# Editing a minibinder against a nematode CID domain-containing protein

The target was a CID domain-containing protein from Caenorhabditis japonica, possibly represented by just one domain.

Target sequence: MLLKSAISAGTDEKRVALFYVMNDVVQKAKMKHADMLIPAFQPAVLTAVGIGRKQDKVKLVMKRCIQIFKSRNVFSPASITAMENLLGAF

Starting binder: DEEEELEEEIKELEELLELFKQAKEFIQELLKAFADDDDDDDDDDDEVLKSLKKKEKKAMKSIDKAEKIVKKLLKKAKKKQ

In silico complex, binder last:
Amino acid sequence: MLLKSAISAGTDEKRVALFYVMNDVVQKAKMKHADMLIPAFQPAVLTAVGIGRKQDKVKLVMKRCIQIFKSRNVFSPASITAMENLLGAF
Amino acid sequence: DEEEELEEEIKELEELLELFKQAKEFIQELLKAFADDDDDDDDDDDEVLKSLKKKEKKAMKSIDKAEKIVKKLLKKAKKKQ
């Protein structure tokens, strides 16, 4: 399972892998109409962005994932703006 | 027909419970992986992190409530079976 592989990886590799896993989990939540999970993920994603934006490799993956969230309307526009603002301040 | 639809409903509810379990495990691992080291500095950033941790705790409670509802629905569906 991708989550188990991410747990054993090094710090920046673990963070990158977890962002891809997050993308998969939120897409599944949307497909199963478990929309309550989307707002539940928001604080964890913002925390991760606020910390991981300092690492160039992690920041690049975050930019990619946020664009996917934006184009597929996974998170609300307000959530996307908060993520982009945190990421862009760095 | 009715039995087949009920089996499909049970399967969907079980998959949803697994999704909730995976979501909770992921959120915990995400926050753990992004917990900064001791060379993280700082005092003003602590207020932002405290706010986000409070919101995260709220989010976990919300998932727990949703799990309870789905477990009830699953119990009812299995009873009809």

The site was a largely helical surface, with nonpolar target residues such as Leu18, Met22, Leu37, Phe41 and Ile51 alongside the basic Arg15, Lys32 and Lys54. The 81-residue binder initially laid its first helix across these nonpolar residues, while its second helix followed the target from Met36 to Thr47.

All structures and outcomes here were computed by structure prediction, with nothing measured in a lab. Each step edited the baseline, meaning the best binder so far, and was judged against it.

## Step 1: Position 62

Changing serine 62 to isoleucine left predicted binding about the same. On the binder's second helix, Ser62 had only grazed target Met36, whereas Ile62 rested against target Ala40. Binder Leu31 meanwhile lost contact with target Ala44 and Thr47, perhaps offsetting the gain. The edit was not kept.

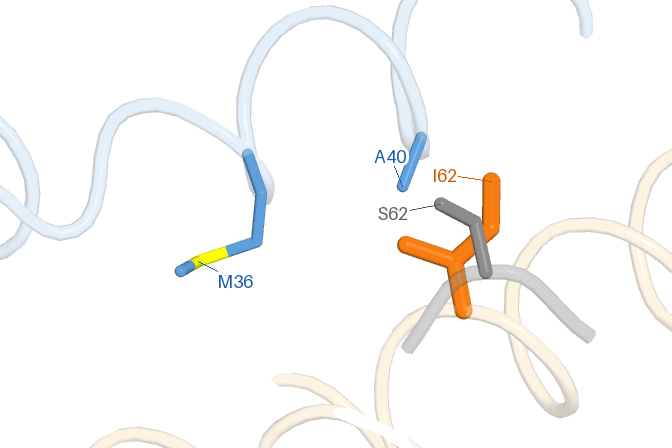
Serine 62 to isoleucine, with the old side chain in gray, the new one in orange and target Met36 and Ala40 in blue. Only one of the repeated predictions is pictured each time, with dashes for its possible hydrogen bonds; the text follows the consensus of the predictions, so the two can differ.

## Step 2: Position 16

Editing leucine 16 to alanine was predicted to weaken binding, so the baseline stayed. Leu16, in the binder's first helix, had merely brushed the target's loop residue Ala34, yet the variant could not be placed reliably on the target. So marginal a contact did not explain the loss.

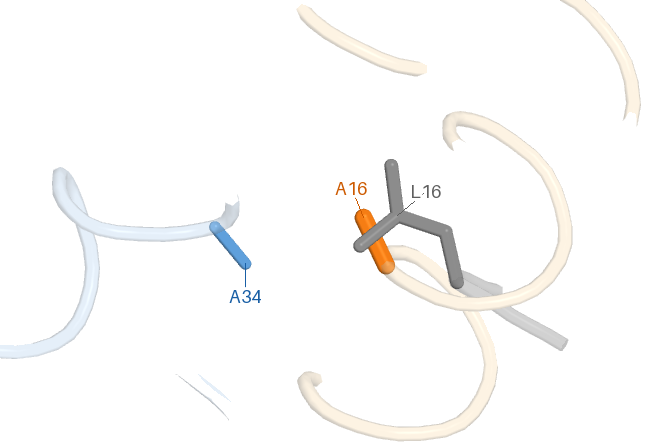
Leucine 16 to alanine, beside target Ala34.

## Step 3: Position 56

The edit of glutamate 56 to threonine came out ahead in the prediction and entered the baseline. On the binder's second helix, Glu56 had leaned on target Pro43. Thr56 nestled against target Pro43 and Ala44 and hydrogen-bonded to their backbone, suggesting that a short hydroxyl side chain suited this close approach. Elsewhere, binder Lys53 reached target Thr47, and binder Leu31 left target Ala44.

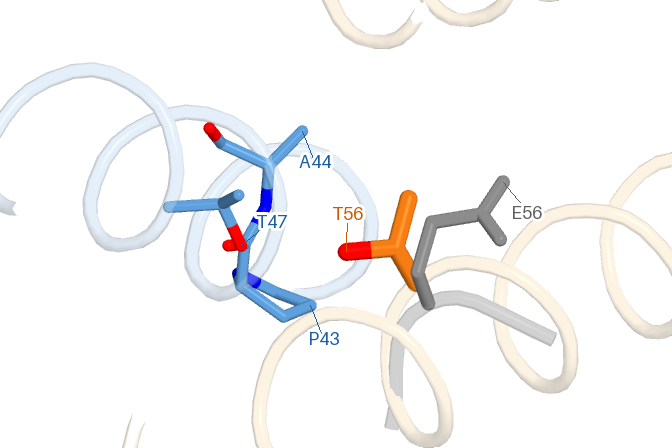
Glutamate 56 to threonine, with target Pro43, Ala44 and Thr47.

## Step 4: Position 30

Changing leucine 30 to arginine was expected to reduce affinity sharply and was discarded. From the binder's first helix, Leu30 had sat against target Ala44 and Ala48. With arginine, no dependable arrangement emerged, probably because these small nonpolar residues offered a long, charged side chain no partner.

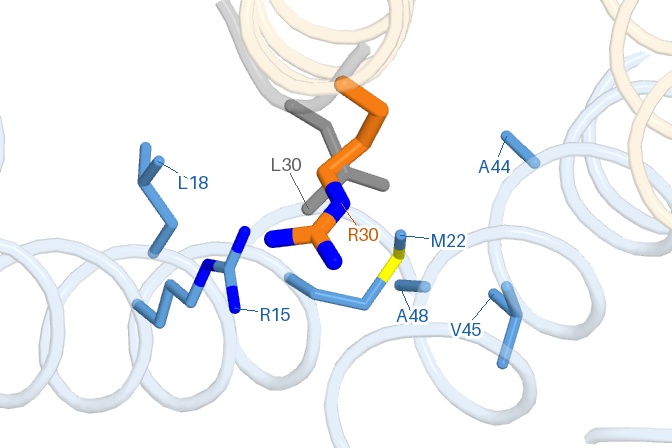
Leucine 30 to arginine, overlaid on the earlier pose near target Leu18, Met22, Ala44 and Ala48.

## Step 5: Positions 26, 39 and 55

Together, phenylalanine 26 to arginine, aspartate 39 to serine and lysine 55 to arginine underperformed badly in silico. Binder Phe26 had covered target Leu18, Val21, Met22 and Phe41, binder Lys55 had touched target Pro43, and Asp39 in the binder's loop had no lasting contact. The variant's placement was uncertain, and it was dropped. A charge facing that hydrophobic patch was a plausible cause, though not isolated.

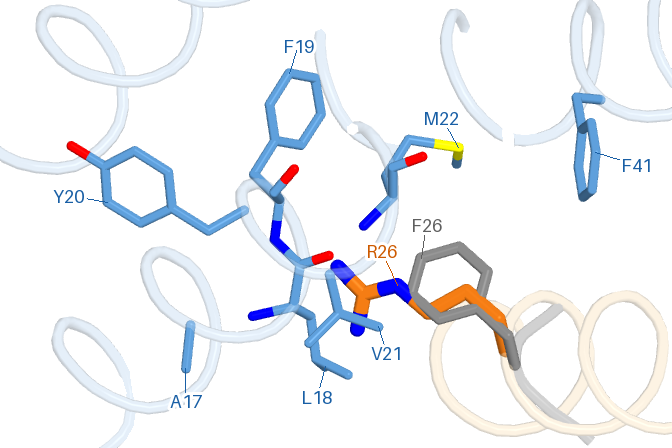
Phenylalanine 26 to arginine, overlaid on the earlier pose among target Leu18, Val21, Met22 and Phe41.

## Step 6: Positions 33, 56 and 59

A variant combining alanine 33 to glutamate, threonine 56 to glutamate and alanine 59 to valine came out far behind in the prediction and was set aside. It had no convincing docking position. Binder Ala33 had met target Lys14 and Arg15, and binder Ala59 had met target Ala40. Larger side chains may have crowded these spots, while the binder also gave up its hydrogen-bonding Thr56.

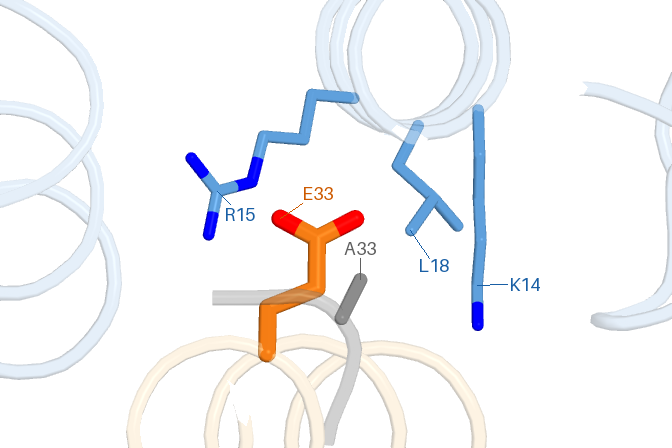
Alanine 33 to glutamate, overlaid on the earlier pose by target Lys14, Arg15 and Leu18.

## Step 7: Position 34

Expected affinity hardly moved on changing phenylalanine 34 to valine, and the baseline stood. At the end of the binder's first helix, Phe34 had contacted target Arg15, Ala48, Ile51, Gly52 and Met62, of which valine kept only Ile51. New contacts, including a backbone hydrogen bond from binder Leu52 to target Thr47, may have compensated.

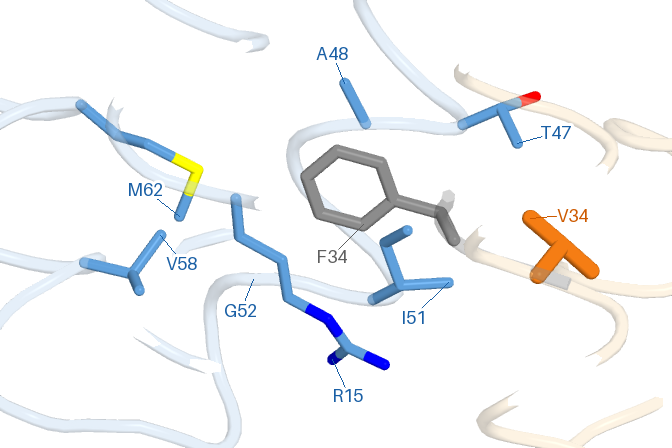
Phenylalanine 34 to valine, with target Arg15, Ala48, Ile51, Gly52 and Met62.

## Step 8: Positions 15 and 59

With glutamate 15 to tyrosine and alanine 59 to glutamine, the design was expected to be a weaker binder. Its position on the target was unresolved, and neither edit was kept. Tyrosine could not reproduce binder Glu15's salt bridge to target Lys32, and glutamine may have been too long beside target Ala40. Either could have mattered.

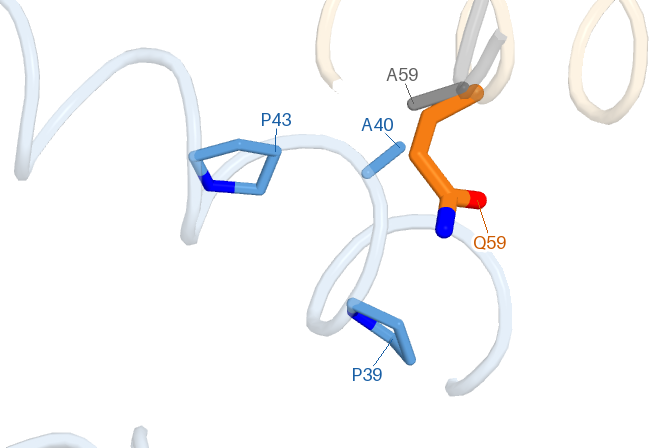
Alanine 59 to glutamine, near target Pro39, Ala40 and Pro43.

## Step 9: Position 26

Changing phenylalanine 26 to isoleucine was predicted to strengthen binding greatly, giving a new baseline. Binder Ile26 retained target Leu18, Val21, Met22 and Phe41 and added Val25. Nearby, binder Ile27 reached target Ala44, and binder Glu29 and Leu30 reached target Leu18, with Leu30 leaving target Ala44 and Ala48. A smaller, still hydrophobic side chain apparently let the first helix settle more favorably.

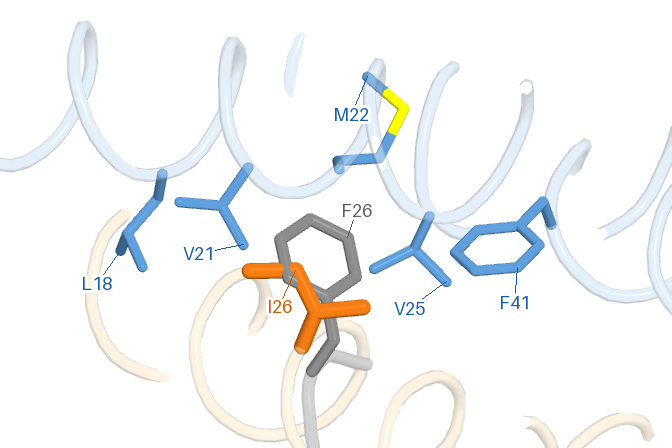
Phenylalanine 26 to isoleucine, among target Leu18, Val21, Met22, Val25 and Phe41.

## Step 10: Positions 33, 34 and 35

Alanine 33 to isoleucine, phenylalanine 34 to isoleucine and alanine 35 to aspartate were jointly expected to reduce affinity steeply, and none was retained. Binder position 33 traded its backbone hydrogen bond to target Arg15 for contact with target Ile51. Binder Ile34 reached only target Thr47 and Ile51, and binder Asp35 found no steady partner. Since step 7 had tolerated similar losses, these alone did not explain the result.

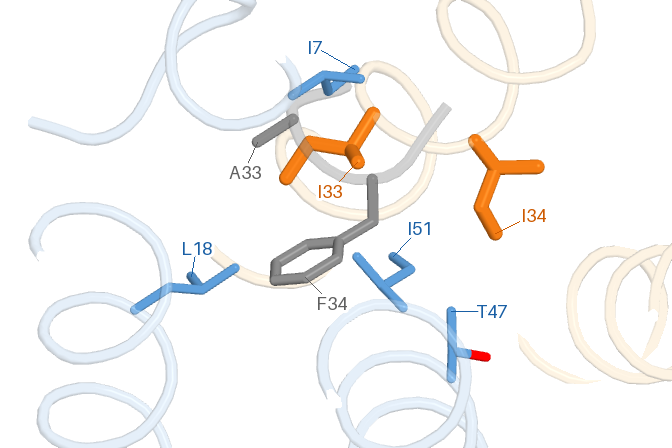
Phenylalanine 34 to isoleucine and alanine 33 to isoleucine, with the old binder overlaid on the new pose near target Ile7, Leu18, Thr47 and Ile51.

## Step 11: Position 31

Trimming leucine 31 to alanine came out level in the prediction and was not adopted. Binder Leu31 had only skimmed target Thr47, and alanine made no persistent contact. Although binder Ile26 and Ile27 also lost some packing, this peripheral leucine appeared dispensable.

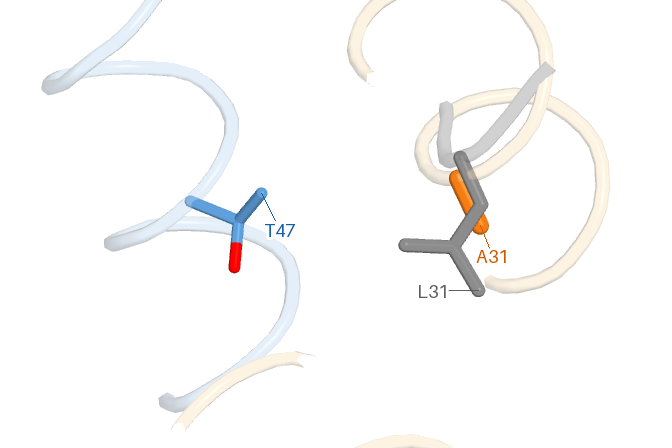
Leucine 31 to alanine, beside target Thr47.

## Step 12: Positions 41 and 66

Pairing aspartate 41 to methionine with alanine 66 to tryptophan outperformed the baseline in silico, and both were carried forward. In the binder's loop, Met41 lightly touched target Gly50 and Lys54, where aspartate had made no stable contact. On the binder's second helix, Trp66 lay against target Met36, as alanine had. Added nonpolar surface may have helped at either position.

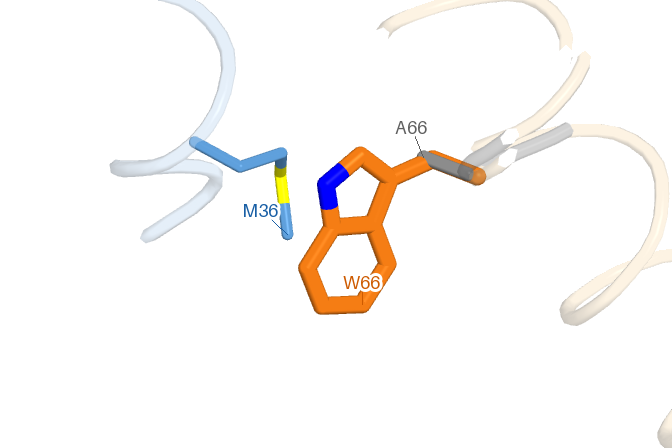
Alanine 66 to tryptophan, beside target Met36.

## Step 13: Positions 31, 34 and 63

Leucine 31 to isoleucine, phenylalanine 34 to tyrosine and isoleucine 63 to glycine were together predicted to weaken binding severely, leaving the baseline unchanged. Binder Ile31 added contact with target Ala44, and binder Tyr34 kept the ring's packing while hydrogen-bonding to the backbone of target Arg15. Binder Gly63, however, lost target Leu37 and Ala40. That gap, plus glycine's tendency to loosen helices, was a likely but unproven cause.

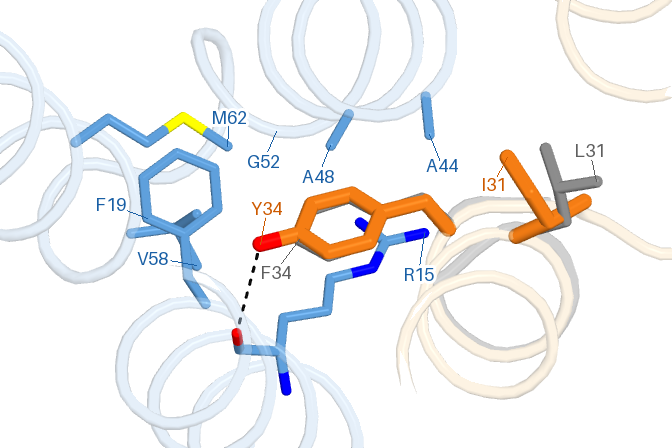
Phenylalanine 34 to tyrosine and leucine 31 to isoleucine, with target Arg15, Ala44, Ala48, Val58 and Met62.

## Step 14: Positions 19 and 30

The combination of leucine 19 to valine and leucine 30 to glutamate came out far behind in the prediction and was dropped. Binder Leu19 had contacted target Lys28, Ala29 and Leu37, and binder Leu30 had contacted target Leu18 and Met22. No trustworthy complex emerged afterward. As in step 4, burying a charge may have been costly, though the shorter valine could have contributed.

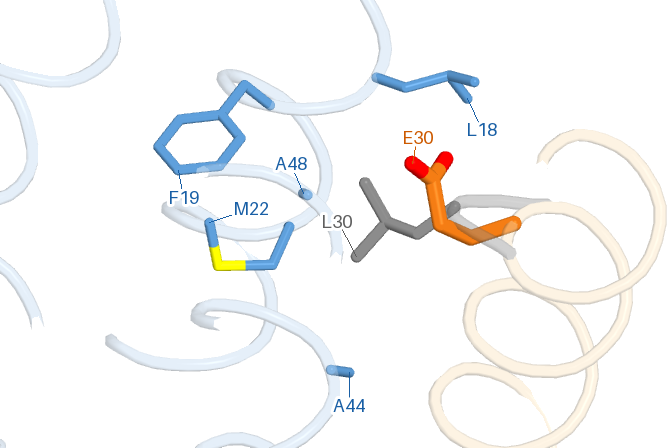
Leucine 30 to glutamate, overlaid on the earlier pose near target Leu18, Met22, Ala44 and Ala48.

## Step 15: Position 36

Changing aspartate 36 to tyrosine made no appreciable difference in silico, so aspartate stayed. This binder loop residue went from grazing target Ile51 to resting against it. Extra packing from a potentially mobile loop seemed to be worth little.

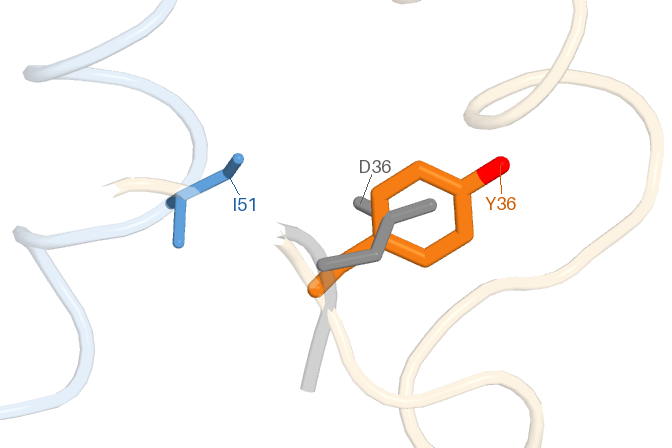
Aspartate 36 to tyrosine, beside target Ile51.

## Step 16: Positions 27, 49 and 59

Isoleucine 27 to phenylalanine, leucine 49 to valine and alanine 59 to serine were together expected to enhance affinity, and all joined the baseline. Binder Phe27 kept target Phe41 and Ala44 and added Ala40, to whose backbone binder Ser59 now hydrogen-bonded. Binder Val49 preserved contact with target Gly50 and Ile51. The gains seemingly outweighed binder Leu19's loss of target Lys28, Ala29 and Leu37, but no single edit could be credited.

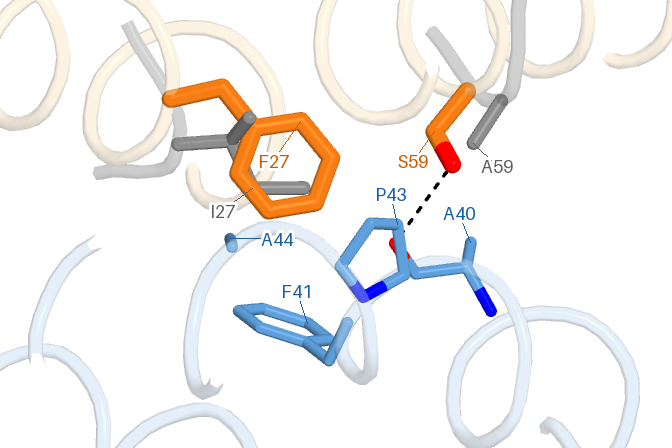
Isoleucine 27 to phenylalanine and alanine 59 to serine, with target Ala40, Phe41, Pro43 and Ala44.

## Step 17: Positions 26 and 52

With isoleucine 26 to aspartate and leucine 52 to phenylalanine, the design was expected to be a much weaker binder and was discarded. Binder Ile26 had faced target Val21, Met22 and Val25, while binder Leu52 had fitted against target Leu46 and Thr47. The variant could not be positioned with confidence, perhaps because of a charge on the hydrophobic patch, a bulky ring, or both.

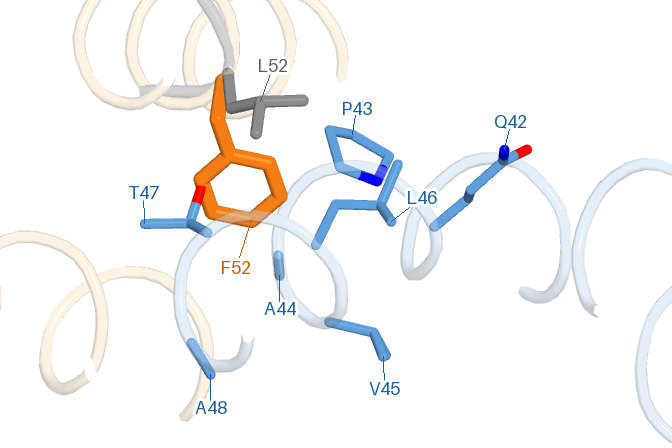
Leucine 52 to phenylalanine, overlaid on the earlier pose near target Pro43, Leu46 and Thr47.

## The best design and what the target wanted

The design from step 16 was the best overall and came out far ahead of the start in the prediction. This binder had acquired Ile26, Phe27, Met41, Val49, Thr56, Ser59 and Trp66, and its interface was modelled with confidence.

Final binder: DEEEELEEEIKELEELLELFKQAKEIFQELLKAFADDDDDMDDDDDEVVKSLKKKTKKSMKSIDKWEKIVKKLLKKAKKKQ

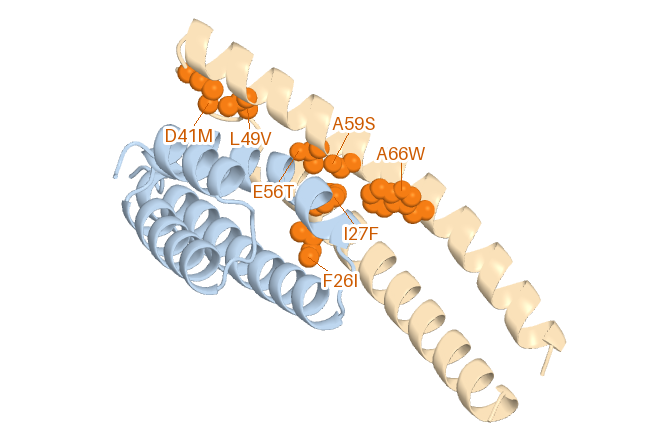
The final complex, with the target in pale blue, the binder in pale orange and side chains differing from the start as orange spheres.

The predictions favored a hydrophobic face on the binder's first helix: Ile26 against target Val21, Met22 and Val25, Phe27 against target Phe41, and Leu30 against target Leu18 and Met22. On the second helix, they favored small hydroxyl side chains at 56 and 59 to reach the target's backbone, flanked by nonpolar residues at 49, 52, 63 and 66. Binder Glu15 and Asp45 supplied salt bridges to target Lys32 and Arg53, respectively. Among the retained edits, only Ile26 and Thr56 showed their predicted benefit alone.

Binder positions 31, 34, 36 and 62 each tolerated a single edit without predicted gain. The predictions argued most clearly against charge at binder position 30 and, through combined edits only, against charge at 26, larger side chains at 33 and 59, and glycine at 63.